# Mutating a minibinder against the NtrC response regulatory domain

The target is the response regulatory domain of the DNA-binding transcriptional regulator NtrC from Bradyrhizobium sp.

Target sequence: SILVADDDTAIRTVLNQALSRAGYEVRLTGNAATLWRWVSQGEGDLVITDVVMPDENAFDLLPRIKKMRPNLPVIVMSAQNTFMTAIRPSERGAYEYLPKPFDLKELITIVGRAL

Starting binder: DAVSAIIKLLIELMDNGKKGEIVNILRNALGPDAGMTGNEAVKYIREHPDEVIDKLAKVSSDDDEIVRALKELIRAIAKGSTSAIMFLQLLLDN

Predicted complex (target, then binder):
């Protein structure tokens, strides 16, 4: 089961389609609170999350996820541009970091390796 | 959210057996062929959006739901919509 958090409805739709076509069970949300609830209840084998969500930044959420579930892989997605250089070297605990737009085939490969 | 609606419509059509038709119409509008990957198509569309839209208009009548949705997808890609760009990869990279 893969947990996906992104406040962009179109992104959630594309990810749902790509991951479901690859045979994965997917749960999707637009906010960090729901993602945290699922993680804290022990749900999910992998997290894919956007950095920016309406209620909480994924980089603030990531340490809590790793403290509670140190073996849960977390893939972080972000908008392109200069923010990538400030964030990438300091992403402790993230399994992978994907600047949007990214290659969906690459995502599926990363997901397969993380599971 | 207009891009999300277009993507959902195209996905529904694909799930109802129209994927081959959608892909064929799109590839014909992209022109010389045929092995163009999703990434190559995105680059071409962003460089030549009006050409692709004009070719789509010649494929079928204005009441073709597929052609209208594809035109809107091309416009969204030309504007740099990340979801539209990623959806094009999903569509062409089977």

All structures and binding outcomes here are computed predictions, not experimental measurements.

Mutant 1 changes the binder's M to W at position 86 and L to S at 90, both in helix 6. M86 rests on target P101 and F102, and L90 on Q17, A18, R21 and L104. Against the starting design, the predicted advantage lies heavily with the start. No reliable binding mode emerges. Tryptophan may crowd its site, or serine may leave a nonpolar patch uncovered.

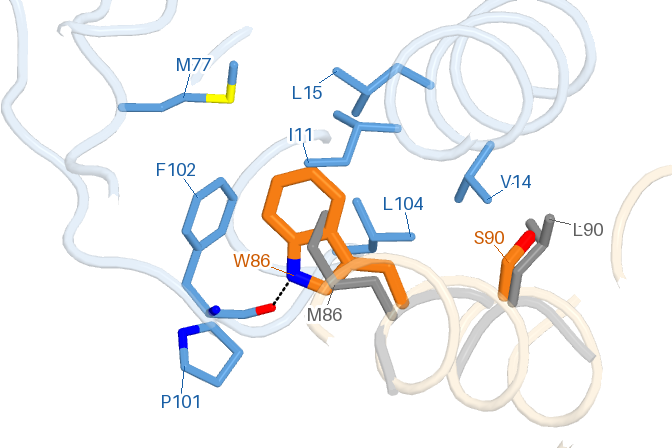
M to W at 86 and L to S at 90 near target P101, F102 and L104, with old side chains gray, new ones orange and target residues blue. In every panel, a dashed line is a polar contact in that particular model; the text follows the consensus of the predictions, so the two can differ.

Mutant 2 changes K to D at position 8 and I to V at 11, in helix 1. K8 grazes target T9 and T13, and I11 lies against Q17. With these mutations, the predicted hold tightens, and this becomes the current lead. V11 keeps the Q17 contact, binder I7 shifts from target V14 to T13, and binder Q89 gains a hydrogen bond to the target's F102 backbone. The helices may seat better, though neither mutation can be credited alone.

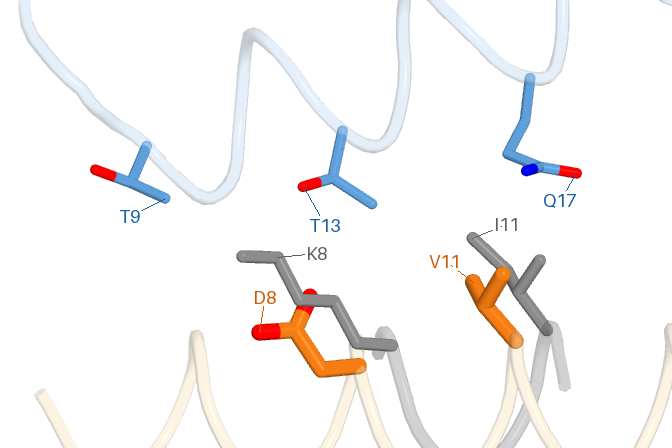
K to D at 8 and I to V at 11, beside target T9, T13 and Q17.

Mutant 3 changes M to E at position 86, F to Y at 87 and L to I at 90. The original residues cover target P101 and F102, V14, and Q17 and A18, respectively. Set against the current lead, its predicted binding is far inferior. The model cannot place it with confidence. Burying glutamate against nonpolar residues is one plausible cost.

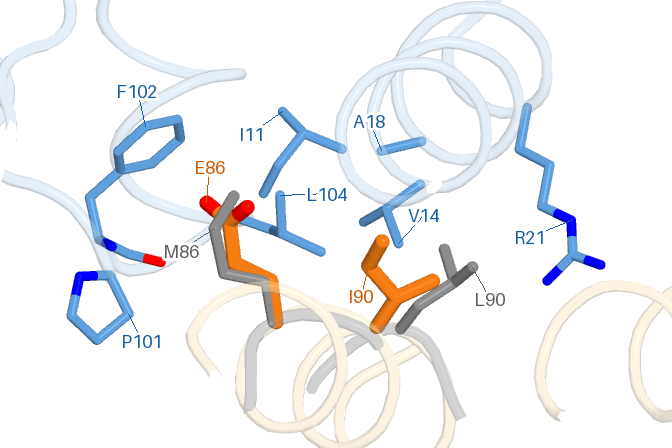
M to E at 86 and L to I at 90, overlaid on the earlier pose near target V14, A18 and F102.

Mutant 4 changes D to E at position 15, which skims target Q17, and I to V at 85, which rests on P101. Carrying these, the binder is predicted to bind about like the current lead, which stays. E15 hydrogen-bonds to Q17 and V85 still reaches P101. An added bond at an exposed edge may gain little because water competes for it.

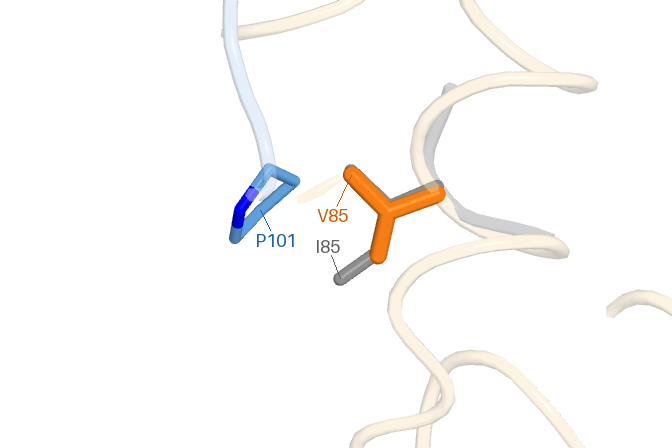
I to V at 85, beside target P101.

Mutant 5 changes D to K at positions 8 and 15, and M to L at 86. The aspartates brush target T13 and Q17, while M86 covers P101 and F102. Predicted affinity decreases. L86 trades P101 for L104, K15 finds no lasting partner, and binder I7 leaves target T13. Undoing the earlier mutation at 8 may contribute.

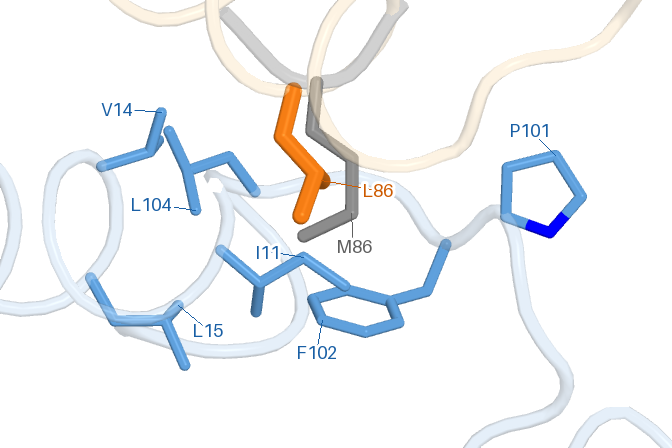
M to L at 86, near target P101, F102 and L104.

Mutant 6 changes I to E at position 7, D to E at 8 and D to F at 15. I7 leans on target T13, and the aspartates lightly meet T13 and Q17. The predicted verdict is severe impairment. E7 moves to target A10, and F15 has no stable contact. Replacing a nonpolar contact with a charge probably hurts.

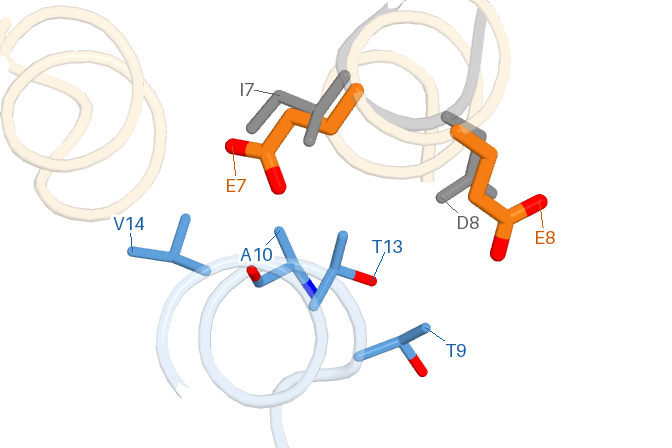
I to E at 7 and D to E at 8, near target A10, T13 and V14.

Mutant 7 changes D to L at position 8, F to Y at 87, Q to E at 89 and L to V at 90. D8 grazes target T13, F87 covers V14, Q89 bonds to the F102 and L104 backbone, and L90 covers Q17 and A18. The current lead has a large predicted advantage. E89 loses the F102 bond and sits near the target's acidic D103, while V90 gives up its packing. Repulsion and lost coverage are both likely costs.

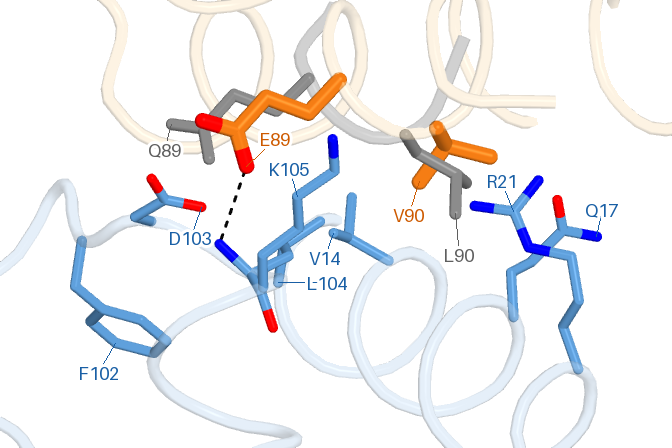
Q to E at 89 and L to V at 90, near target R21, F102 and D103.

Mutant 8 changes S to K at position 4, S to F at 83 and N to S at 94. S83 sits against target A10 and I11, whereas S4 only skims T9 and A10, and N94 skims R21. The predicted hold loosens sharply. No dependable complex forms in the model, perhaps because phenylalanine cannot fit where serine does.

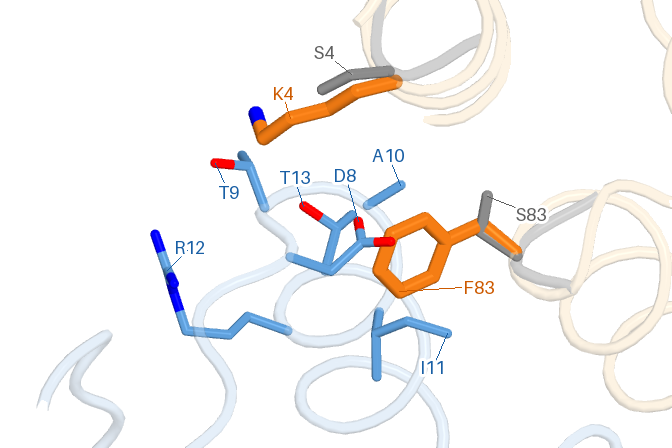
S to K at 4 and S to F at 83, overlaid on the earlier pose near target T9, A10 and I11.

Mutant 9 changes S to A at position 4, near target T9 and A10, and N to V at 39, where helix 3 hydrogen-bonds to target D103. Its predicted binding is superior, making it the current lead. A4 brushes A10, and V39 lies against D103 without the bond. These contacts do not explain the gain, although alanine generally stabilizes helices.

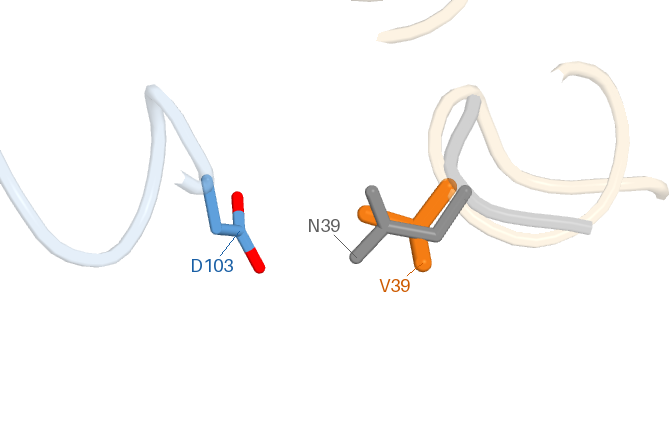
N to V at 39, beside target D103.

Mutant 10 changes T to E at position 82, M to V at 86, F to V at 87 and N to E at 94. T82 contacts target K100 and P101, M86 covers P101 and F102, F87 covers V14, and N94 grazes R21. This binder is predicted to bind far worse than the current lead. Its placement is uncertain. The short valines probably underfill the interface and suit a helix poorly.

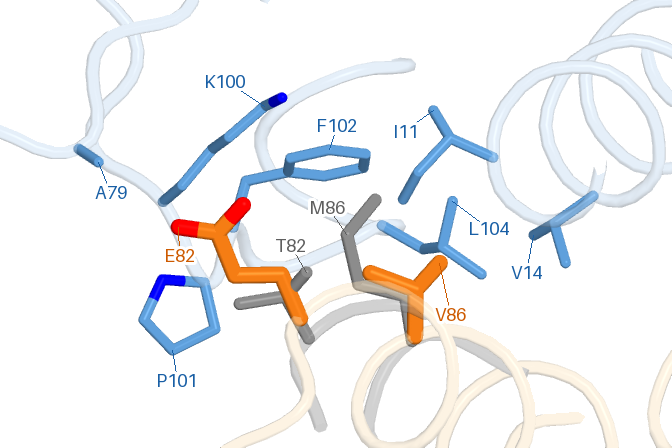
T to E at 82 and M to V at 86, near target K100, P101 and F102.

Mutant 11 changes D to S at position 1, L to I at 9, M to R at 14 and S to A at 83. D1 and L9 have no lasting target contact, M14 brushes target R21, and S83 meets A10 and I11. Predicted affinity increases, and this becomes the current lead. A83 keeps serine's contacts, and binder R14 hydrogen-bonds to target Q17 despite the nearby positive R21. Binder T82 and M86 gain target I11 and V14, respectively. Removing a hydroxyl from a nonpolar site may allow closer packing, but its effect is not isolated.

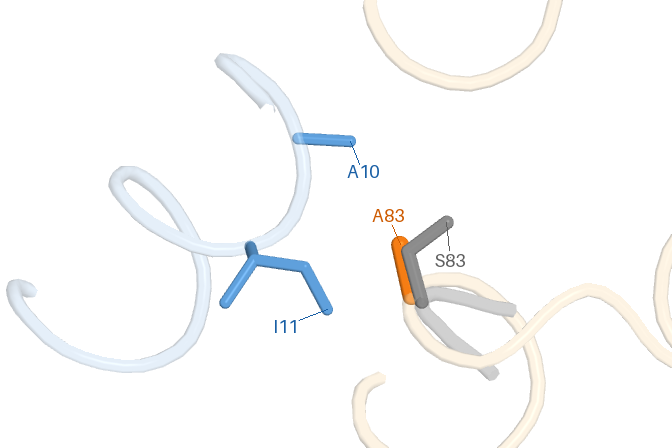
S to A at 83, beside target A10 and I11.

Mutant 12 changes V to A at position 11, F to N at 87, Q to P at 89 and L to K at 90. V11 and F87 contact target Q17 and V14, Q89 bonds to the target backbone, and L90 spans Q17, A18, R21 and L104. The prediction is severe impairment. No convincing arrangement remains. Proline probably distorts helix 6, while the other mutations remove nonpolar contact.

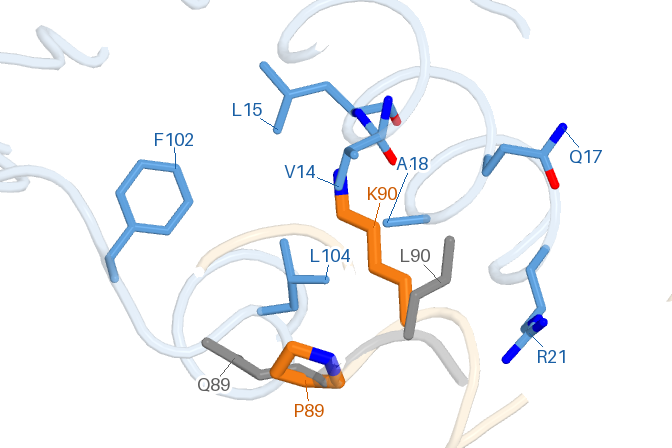
Q to P at 89 and L to K at 90, overlaid on the earlier pose near target R21, F102 and L104.

Mutant 13 changes V to I at position 11, against target Q17, and L to E at 90, against Q17, A18, R21 and L104. The predicted advantage goes to the current lead by a wide margin. I11 keeps its contact. E90 forms a salt bridge with R21 but leaves Q17 and A18, and binder Q89 loses its bond to target L104. The ion pair apparently cannot repay the lost packing.

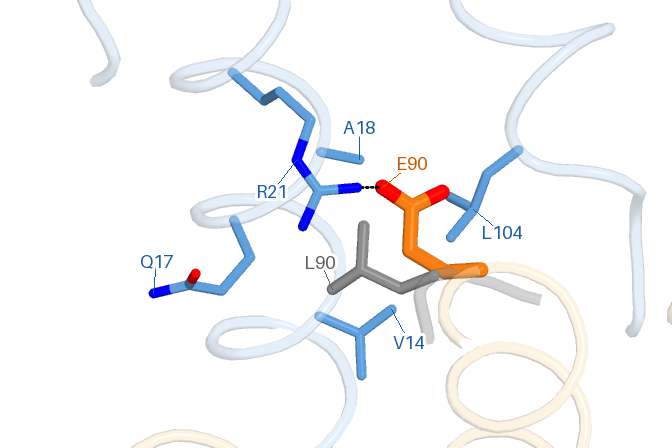
L to E at 90, near target Q17, A18, R21 and L104.

Mutant 14 changes A to N at position 4, D to L at 8 and L to S at 90. A4 meets target A10, D8 skims T13, and L90 spans Q17, A18, R21 and L104. The modelled hold loosens greatly. N4 and L8 engage T13, but S90 only grazes L104, binder F87 leaves target V14, and Q89 loses its bonds to the target backbone. Gains on helix 1 seem unable to offset a loosened helix 6.

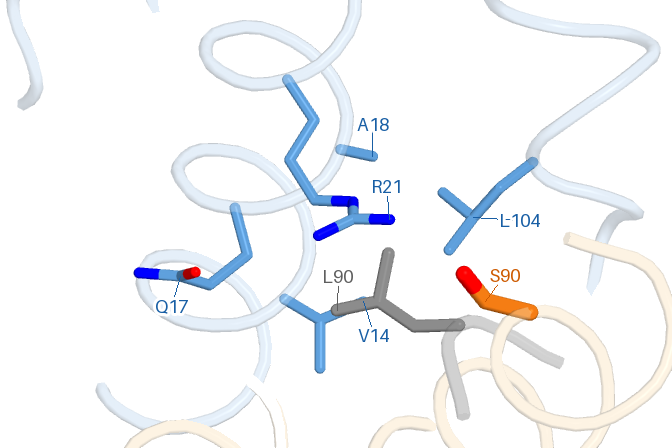
L to S at 90, near target V14, A18 and L104.

Mutant 15 changes I to S at position 7, D to E at 8, R to I at 14 and L to F at 90. I7 brushes target A10, T13 and V14, D8 skims T13, R14 bonds to Q17, and L90 fills the site around A18. Its predicted binding is far inferior to the current lead's. F90 keeps leucine's packing partners, but the bonds from binder 14 to Q17 and binder Q89 to L104 disappear, and S7 only grazes T13. The cost may lie in helix 1.

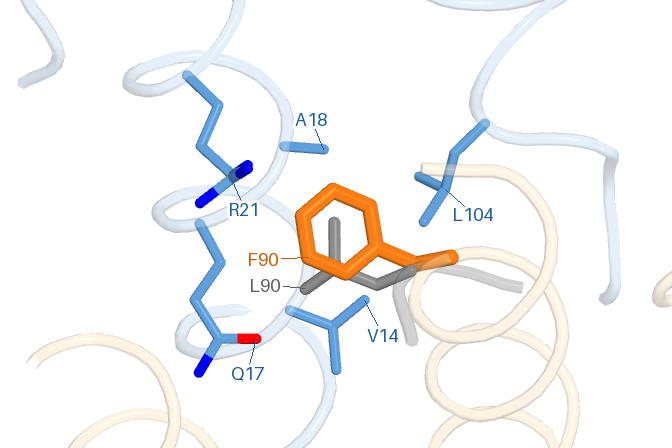
L to F at 90, near target Q17, A18, R21 and L104.

Mutant 16 changes D to K at position 15, M to L at 86 and L to F at 90. D15 has no lasting target contact, M86 covers target V14, P101 and F102, and L90 spans Q17, A18, R21 and L104. Carrying these, the binder is predicted to bind better and becomes the current lead. K15 remains free, L86 rests on F102, F90 covers Q17, A18 and R21, and binder I7 settles on target T13 and V14. Each mutation has appeared in a weaker mutant, so context matters. Leucine at 86 and a larger ring one turn away may fit well together.

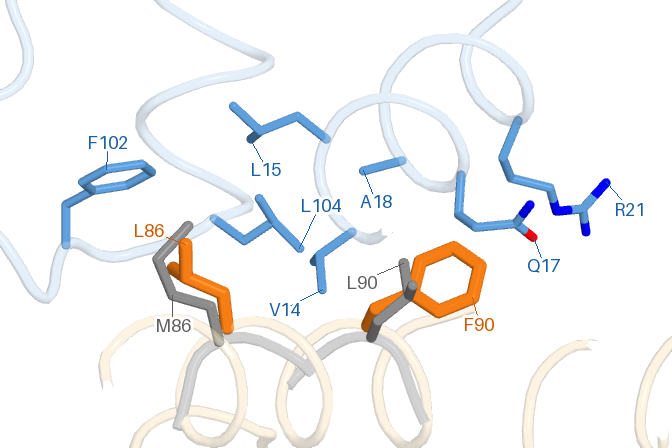
M to L at 86 and L to F at 90, near target A18, R21 and F102.

Mutant 16 is the best design overall and carries forward the mutations of mutants 2, 9 and 11. Its interface is modelled with confidence, and its predicted binding is far better than the start's.

Final binder: SAVAAIIDILVELRKNGKKGEIVNILRNALGPDAGMTGVEAVKYIREHPDEVIDKLAKVSSDDDEIVRALKELIRAIAKGSTAAILFLQFLLDN

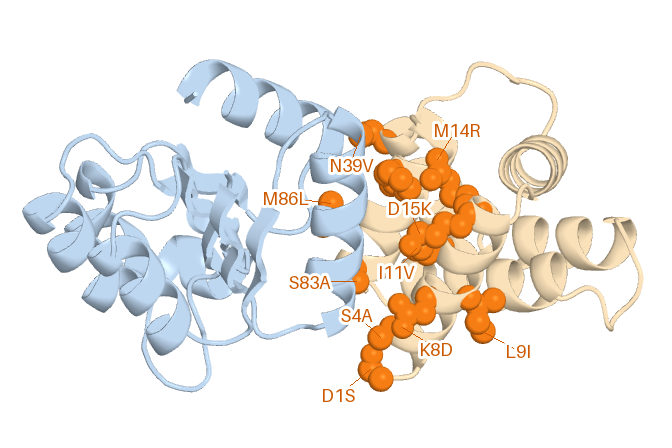
The final complex, with the target pale blue, the binder pale orange and side chains that differ from the start as orange spheres.

The predictions favor a largely nonpolar face on binder helix 6, though these preferences are inferred from combined mutations. Position 83 suits a small residue against target A10 and I11. Position 86 suits methionine or leucine against F102, position 87 phenylalanine against V14, and position 90 leucine or phenylalanine against Q17, A18 and R21. Neutral Q89 supplies hydrogen bonds to the target's F102 and L104 backbone, while T82 and isoleucine or valine at 85 cover P101. Support comes from the binder's A4, I7 and V11 along the target helix, and V39 beside target D103.

The predictions disfavor bulk at 83, charge at 86, polar residues at 7, glutamate or proline at 89, and small, beta-branched or charged residues at 90. An extra hydrogen bond or salt bridge at the edge is not expected to make up for lost packing at the center.